# A Helical Minibinder for a Bacterial Tyrosine Recombinase Domain

The starting design is a 67-residue minibinder that lays two helices against its target, a bacterial Tyr recombinase domain-containing protein.

Target sequence: MILRDAIDHYVAWRRAHGARFFTSANTLYQFCKSVPEHRRCDAVTESEVRRFLAGTGPLTRWRANKYAALAGFYRYAISRGYAALSPLPSADEEPRDPQSAPSYIYSREELERLFGAIDISRKRAIRLDADTFRTLLLILYGAGLRTSEALHLSMSDVDFADAVLTVRDTKFYKSRLVPVAPQLAGALSAYAERRSDRPLPQGMASAFLANRDGTQVRKHNVDHALKRLLETTGIDRKDDGRRAPCLHAFRLRRGNQRESAASIRMRMPADWNAGRA

Starting binder: ESEEMKALSEAFGLFFNGVEATGQAIKDNPDLSEEEKQELYDELLDIAFDIADDFDDIAEAIDEANQ

In silico complex, binder last:
């Protein structure tokens, strides 16, 4: 079967099972354009796959998305008999995504190093500036929210007078009120003033954590920012890769040390508090 | 496949090739240090994934409009 026809069958099959996955499908069509037009699905070489994956050097997340799209396709193609073996390189050879390992727990010293390096790591950031990224991490650590919950906070969900967040959980169609310590509420109020200097495309329904253009911060921007922060600080867990530092680990540390959230925040590097004036 | 969806797929191809070309231009720039290159790669990825999410959102909107 010609590779293009096999990809067409896969895309049709995924759409019939309720998945649209537009970008993944079109990534596969870009792969198809990178090989001879009449290439048979069972004749694609590992060298052809490696050339496509390599692309533009150290774009690790870009490479990982290309790999995931091809892996899903070849799993389907093998199950349908369009290919006998996958031409993909081993997953062990792929660059690691530092956010793939649950159960990592940051030490207090590691948290201090991370917060202290945010400004340097985001100095030239176009998306997710240092102020917004710091505020996100403070919410995860100080209020124990999931990343998706924090990113979906609107301006109206933050009540500074009562020091309460309205947190929406779209998985269960539930809202909950999360009280925040006075020091966290003060940091959120200060951020909200700077946030209001940026566009509010939906007024008070606009995202609380926003880019400079007022657009909502997206999870993959956070993932990139954390990767850069970890590289800047040199925080890398010994080994086997099963317990790499991740966003979830901010929440896990907070869950274990809830009684002193404001006290812990006060012991964070003083330059990010003092340099705000 | 609708005309809007075909146009979106063509736009995705231009976007995909633009990301690859920009990354190559960064790699080949002799006036950039390795640190400067890494900063530009990181910013390119931030923008690229924002745009990729926009493509998924637009595709969903097209499908809903054509129900």
């Amino acid at each position: 079967m010609i590779l293009r026809d096999a990809i067409d069958h896969y895309v049709a099959w995924r759409r019939a099972h309720g998945a649209r996955f537009f970008t993944s499908a079109n990534t596969l069509y870009q792969f198809c354009k990178s090989v001879p037009e009449h290439r048979r699905c069972d004749a694609v070489t590992e060298s052809e796959v490696r050339r496509f994956l390599a692309g533009t050097g150290p774009l690790t997340r870009w490479r990982a998305n290309k790999y995931a799209a091809l892996a899903g396709f070849y799993r389907y193609a093998i199950s349908r008999g369009y290919a006998a073996l996958s031409p993909l390189p081993s997953a062990d050879e792929e660059p690691r995504d530092p956010q793939s390992a649950p159960s990592y727990i940051y030490s207090r010293e590691e948290l201090e190093r991370l917060f202290g390096a945010i400004d340097i790591s985001r100095k030239r950031a176009i998306r997710l500036d240092a102020d917004t990224f710091r505020t996100l991490l403070l919410i995860l650590y100080g209020a124990g929210l999931r990343t998706s919950e924090a990113l979906h906070l609107s301006m109206s969900d933050v009540d500074f007078a009562d020091a309460v967040l309205t947190v929406r959980d779209t998985k269960f169609y539930k809202s909950r009120l999360v009280p925040v310590a006075p020091q966290l509420a003060g940091a959120l109020s200060a951020y909200a003033e700077r946030r209001s200097d940026r566009p509010l495309p939906q007024g008070m329904a606009s995202a609380f954590l926003a880019n400079r253009d007022g657009t909502q911060v997206r999870k993959h921007n956070v993932d990139h920012a954390l990767k850069r922060l970890l590289e800047t600080t040199g925080i890398d867990r010994k080994d086997d890769g099963r317990r790499a530092p991740c966003l979830h680990a901010f929440r896990l540390r907070r869950g274990n040390q809830r009684e002193s959230a404001a006290s812990i925040r006060m012991r964070m590097p003083a330059d990010w508090n003092a340099g705000r004036a | 496949e609708s005309e809007e969806m075909k146009a979106l797929s063509e736009a995705f191809g231009l976007f995909f090739n633009g990301v690859e070309a920009t990354g190559q231009a960064i790699k080949d720039n002799p006036d950039l240090s390795e640190e400067e290159k890494q900063e530009l790669y990181d910013e390119l990825l931030d923008i690229a994934f924002d745009i990729a999410d926009d493509f998924d959102d637009i595709a969903e909107a097209i499908d809903e409009a054509n129900q």

Binder helix 1 brings F12 against target F22, T23 and N26, and F16 against target Q30, F52, W62 and K66. Helix 2 covers target L59 and W62 with L45 and F49, while its acidic side chains meet several target arginines.

All structures and effects on binding come from a model's predictions, not from measurement. Each variant is built on, and compared with, the best design so far, called the template.

## The middle of helix 2

The variant carrying L45G and D46T leaves predicted binding about the same. Glycine gives up the leucine's packing on target L59 and W62, and threonine loses the salt bridge to target R122, only grazing K227. The binder shifts and forms other contacts, including a salt bridge from its D50 to target K227, which may compensate. The template is unchanged.

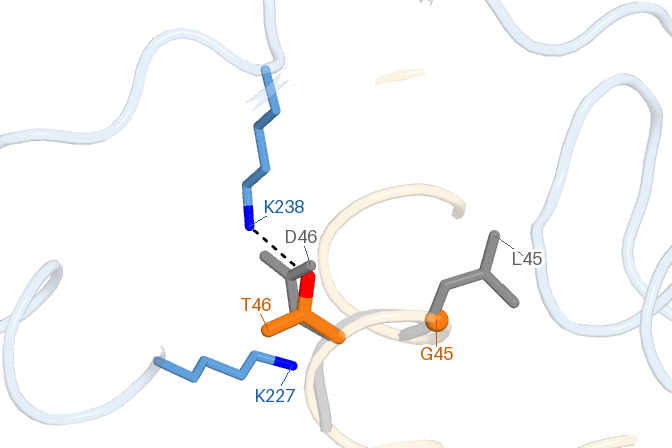
L45G and D46T near target K227 and K238, with the old binder laid onto the new pose; old side chains are gray, new ones orange and target residues blue. In every panel, a dashed line is a polar contact in that particular model; the text counts only contacts that most of the models share.

## The aromatic face

With F16Y and F49L, predicted binding is far weaker. Both phenylalanines touch target W62 in the template, and F49 also lies against target R61, N65 and H220. The model cannot place the variant with confidence, so the effects of the added hydroxyl and the lost ring cannot be traced.

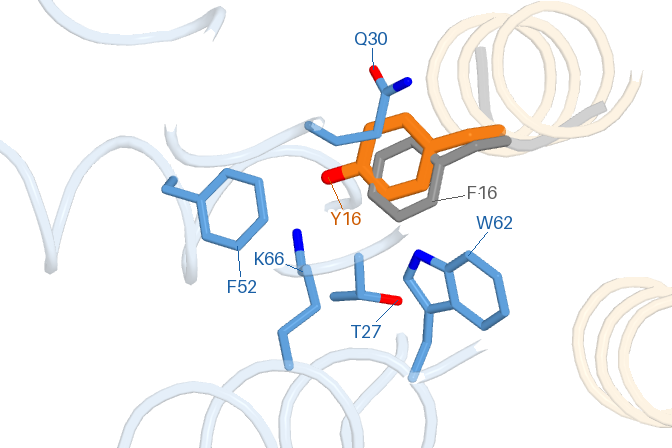
F16Y with target T27, Q30, F52, W62 and K66.

Combining F15N with E43S gives weaker predicted binding. The binder's F15 ring rests on target W62, and E43 lies against target A125 and I126, hydrogen bonding to the latter's backbone. Neither smaller replacement keeps a steady contact, and either loss could matter.

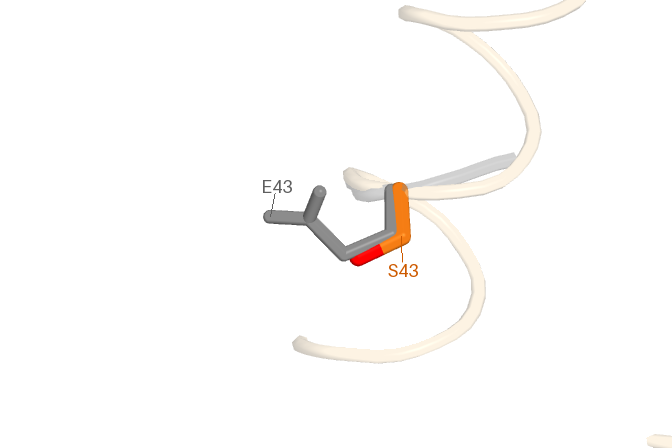
E43S, with the old binder laid onto the new pose and no target residue close enough to draw.

F12N alone makes predicted binding far weaker. Asparagine still touches target F22 and N26 but no longer T23, and binder S9 loses its hydrogen bond to N26. A small polar amide probably cannot replace the broad nonpolar surface that phenylalanine offers here.

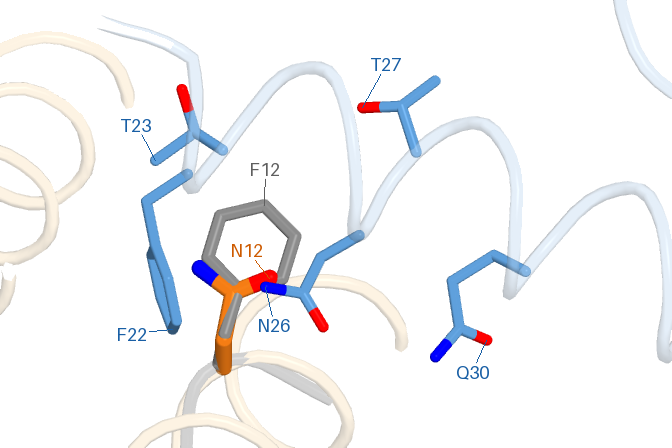
F12N with target F22, T23, N26, T27 and Q30.

For F12I with D57E, predicted binding is also far weaker, and no reliable pose emerges. Glutamate preserves the charge that pairs with target R218, whereas isoleucine replaces a flat ring with a branched chain. Position 12 is therefore the likelier cause, which would mean that hydrophobicity alone is insufficient.

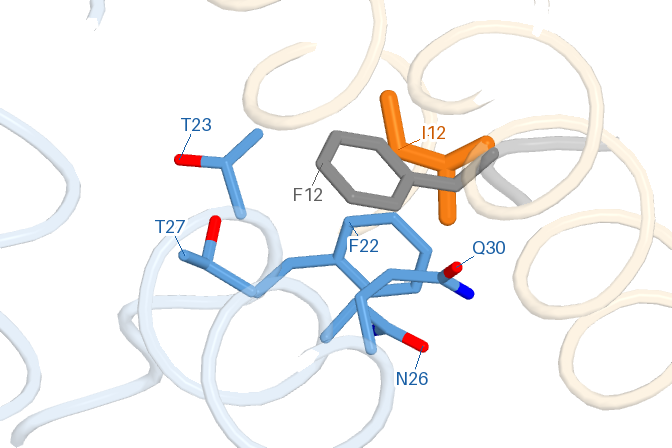
F12I among target F22, T23, N26, T27 and Q30, with the variant laid onto the earlier design's pose.

## Around target W62

S9M and L45E together make predicted binding stronger. Methionine trades the serine's hydrogen bond to target N26 for packing on target F22. Glutamate keeps the leucine's contact with target L59, adds a salt bridge to R61, and hydrogen bonds to the backbone of T60, R61 and W62. Backbone NH groups at the start of a helix are good partners for a carboxylate, which may explain the gain, although the two substitutions are not separated. This variant becomes the template.

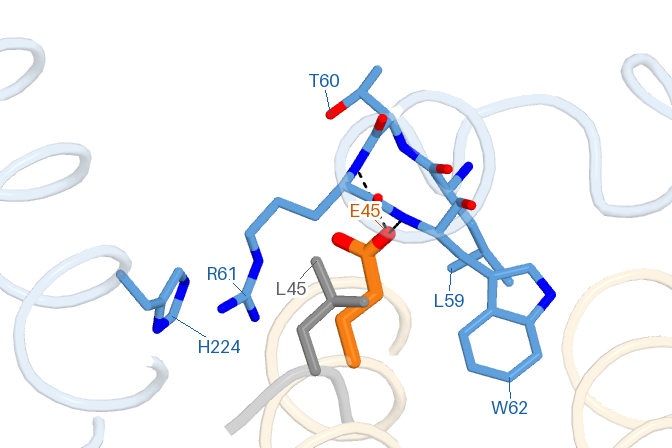
L45E with target L59, T60, R61, W62 and H224.

Predicted binding is weaker with F16Q and D53P. Glutamine hydrogen bonds to target T27 and touches W62, but gives up the ring's packing on target Q30, F52 and K66. Proline loses the aspartate's contacts with target R218 and H220 and may also distort helix 2.

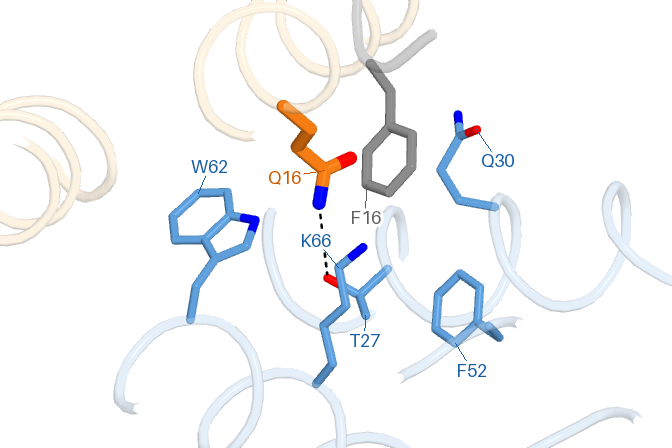
F16Q with target T27, Q30, F52, W62 and K66.

E20K with L44F produces little change in predicted binding, so the template stays. Binder E20 touches target T56, hydrogen bonds to W62 and pairs with K66, while lysine merely rests on target G55. Phenylalanine meets target L59 as leucine does. The K66 salt bridge thus seems dispensable, unless gains elsewhere mask its loss.

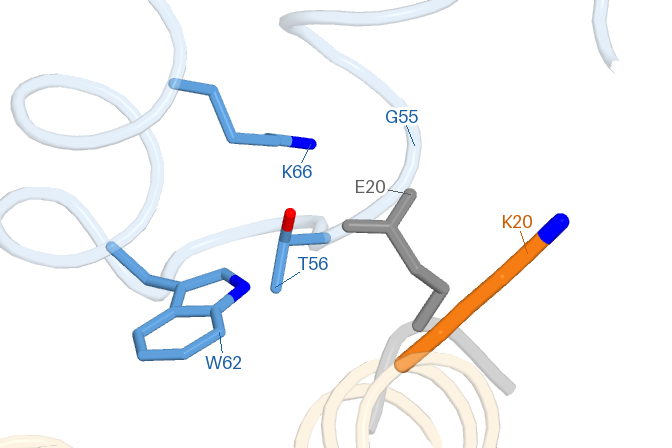
E20K with target G55, T56, W62 and K66.

The pair E45D and F49H likewise leaves predicted binding essentially level and is not retained. In a shifted pose, aspartate keeps the salt bridge to target R61 and the backbone hydrogen bonds to R61 and W62, though not to T60. Histidine packs only on target R61, suggesting that the wider contacts of F49 are not all required.

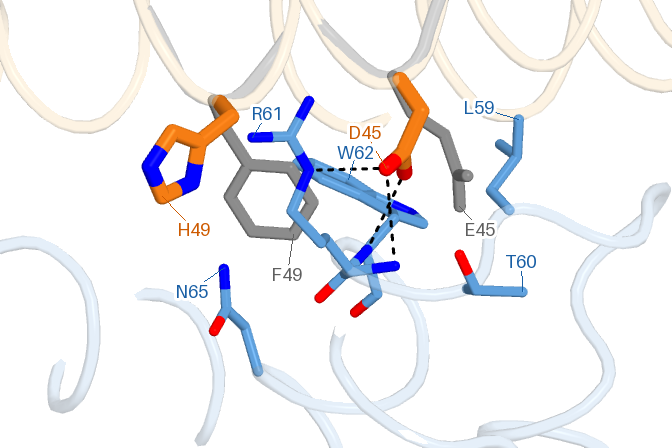
E45D and F49H with target L59, T60, R61, W62 and N65, the old binder laid onto the new pose.

## The polar rim

D42K and D50S make no clear difference to predicted binding. In the template, binder D42 touches target H224 and pairs with R228, and D50 hydrogen bonds to target N221. The pose shifts, and neither replacement finds a steady partner. These polar contacts apparently contribute little, and the template stands.

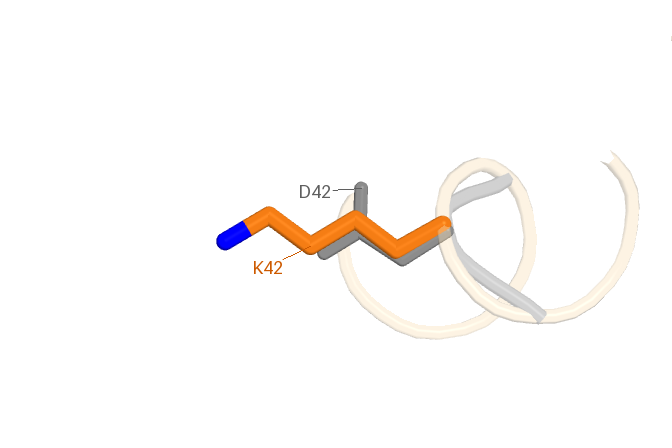
D42K, with the old binder laid onto the new pose and no target residue within drawing range.

Introducing E20L and E60Y leads to weaker predicted binding. Leucine cannot make the glutamate's polar bonds and only brushes target G55, T56, W62 and K66. Tyrosine lies against target R20, as binder E60 does. Since the lysine variant also loses the bonds at position 20 without penalty, their loss is not a sufficient explanation.

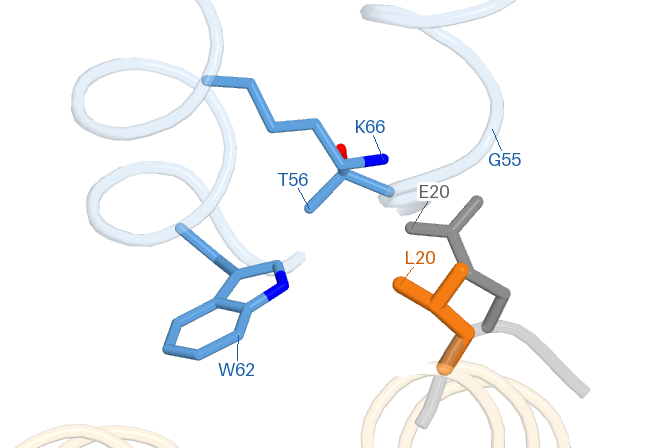
E20L with target G55, T56, W62 and K66.

The variant with E20W and D54Y also has weaker predicted binding. Tryptophan packs on target G55 and hydrogen bonds to its backbone, leaving W62 and K66. Tyrosine exchanges a salt bridge to target R218 for packing on R127. Position 20 may prefer a flexible, hydrophilic side chain, but each test there includes a second substitution.

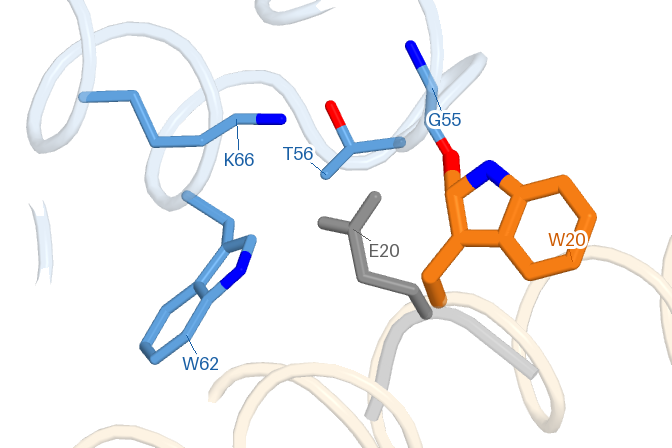
E20W with target G55, T56, W62 and K66.

With D42Y alone, predicted binding holds steady. The ring lies against target H224 and R228, and binder E39 takes over the salt bridge to R228. Position 42 appears tolerant, but the template keeps its aspartate.

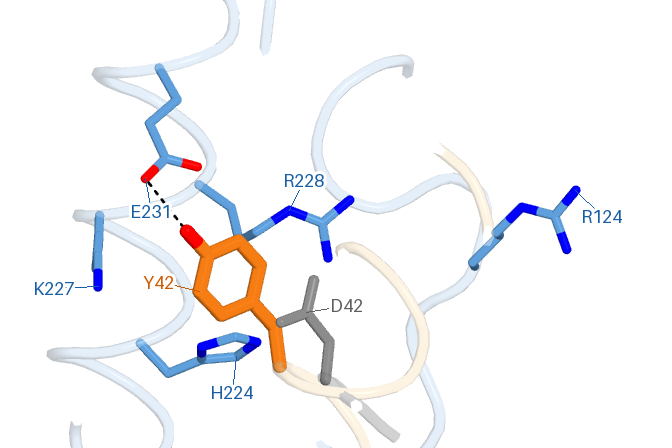
D42Y with target R124, H224, K227, R228 and E231.

## Helix 1 and its surroundings

L14R makes predicted binding stronger and enters the template. Neither leucine nor arginine steadily touches the target. Elsewhere, binder E39 regains a salt bridge to target R124, and E43 a hydrogen bond to the I126 backbone. The effect is presumably indirect, as local contacts do not explain it.

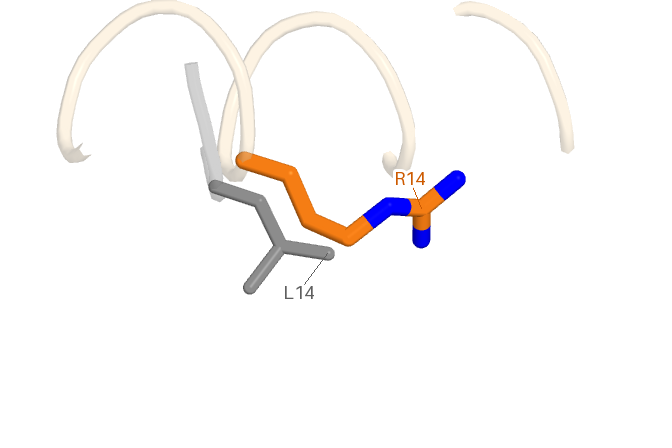
L14R, with no target residue near enough to draw.

When F12Y is paired with F49P, predicted binding is far weaker. Tyrosine retains the packing on target F22, T23 and N26. Proline touches only target R61, losing W62, N65 and H220. Because the histidine variant tolerates a similar loss, proline's disruption of the helix is a plausible cause, though the tyrosine hydroxyl may also be costly.

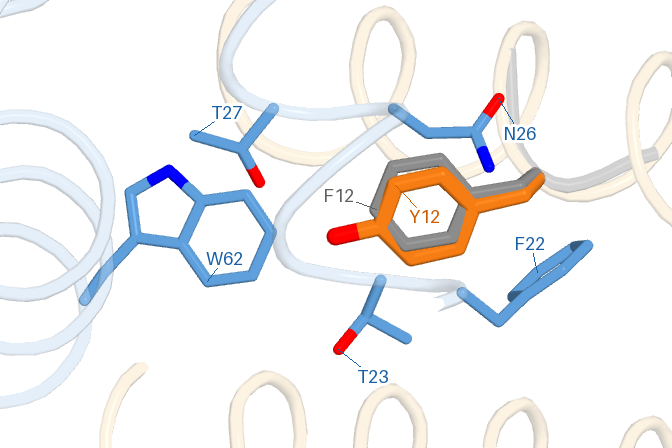
F12Y with target F22, T23, N26, T27 and W62, the old binder laid onto the new pose.

Stronger predicted binding follows from M9S and Q24G, and both are carried forward. Serine gives up the methionine's packing on target F22, N26 and Y29 and restores the hydrogen bond to N26. Q24 has no steady target contact, whereas glycine just reaches target T56 and G57, and binder K27 now packs on target P58. Removing a side chain may let this loop approach more closely. The result also suggests that L45E, rather than S9M, drove the earlier gain.

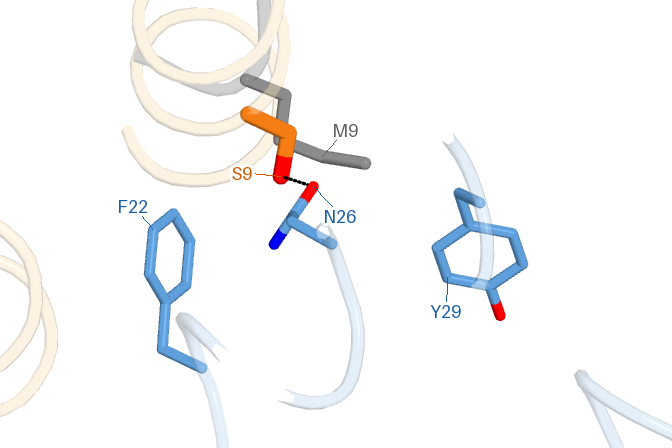
M9S with target F22, N26 and Y29.

## The end of helix 2

D57Q leaves predicted binding much as it was and is not adopted. The neutral amide loses the salt bridge to target R218 and only skims that residue. Binder D53 and D54 lie beside the same arginine and may make this charge redundant.

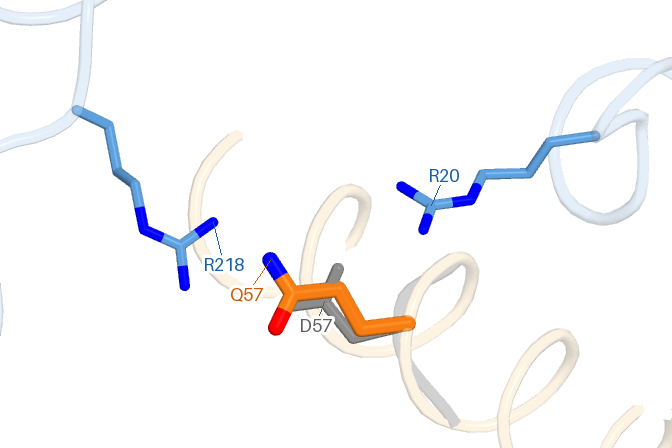
D57Q with target R20 and R218.

## What the target asks of a binder

The best design carries L14R, Q24G and L45E. Its predicted binding is far stronger than that of the starting design, and its interface is modelled with confidence.

Final binder: ESEEMKALSEAFGRFFNGVEATGGAIKDNPDLSEEEKQELYDELEDIAFDIADDFDDIAEAIDEANQ

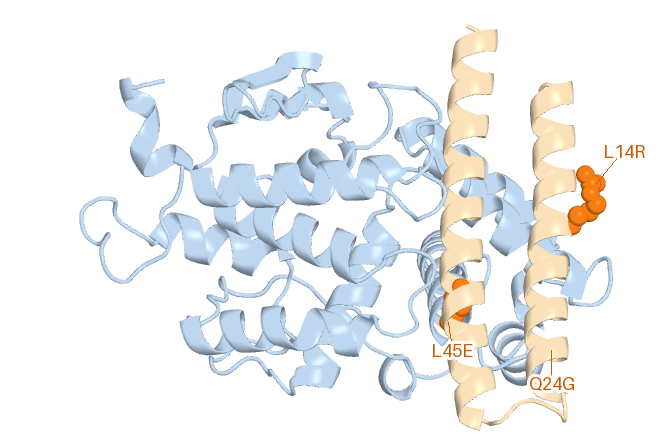
The final complex, with the target pale blue, the binder pale orange and side chains that differ from the start as orange spheres.

The predictions favor an aromatic core on helix 1. The clearest requirement is binder F12 against target F22, T23 and N26. Binder F15 and F16 around target W62 also seem worth keeping, although they are changed only alongside other residues.

On helix 2, the predictions favor a carboxylate at position 45, facing target R61 and the adjacent backbone, and a ring at 49, whether phenylalanine or histidine. Acidic residues suit the arginine-rich rim, but those at binder positions 42, 50 and 57 appear replaceable. Arginine is favored at 14, as is the combination of serine at 9 and glycine at 24.

The changes to avoid, by these predictions, are replacing F12 or F16, placing proline within helix 2 and, more tentatively, putting a large hydrophobic side chain at position 20.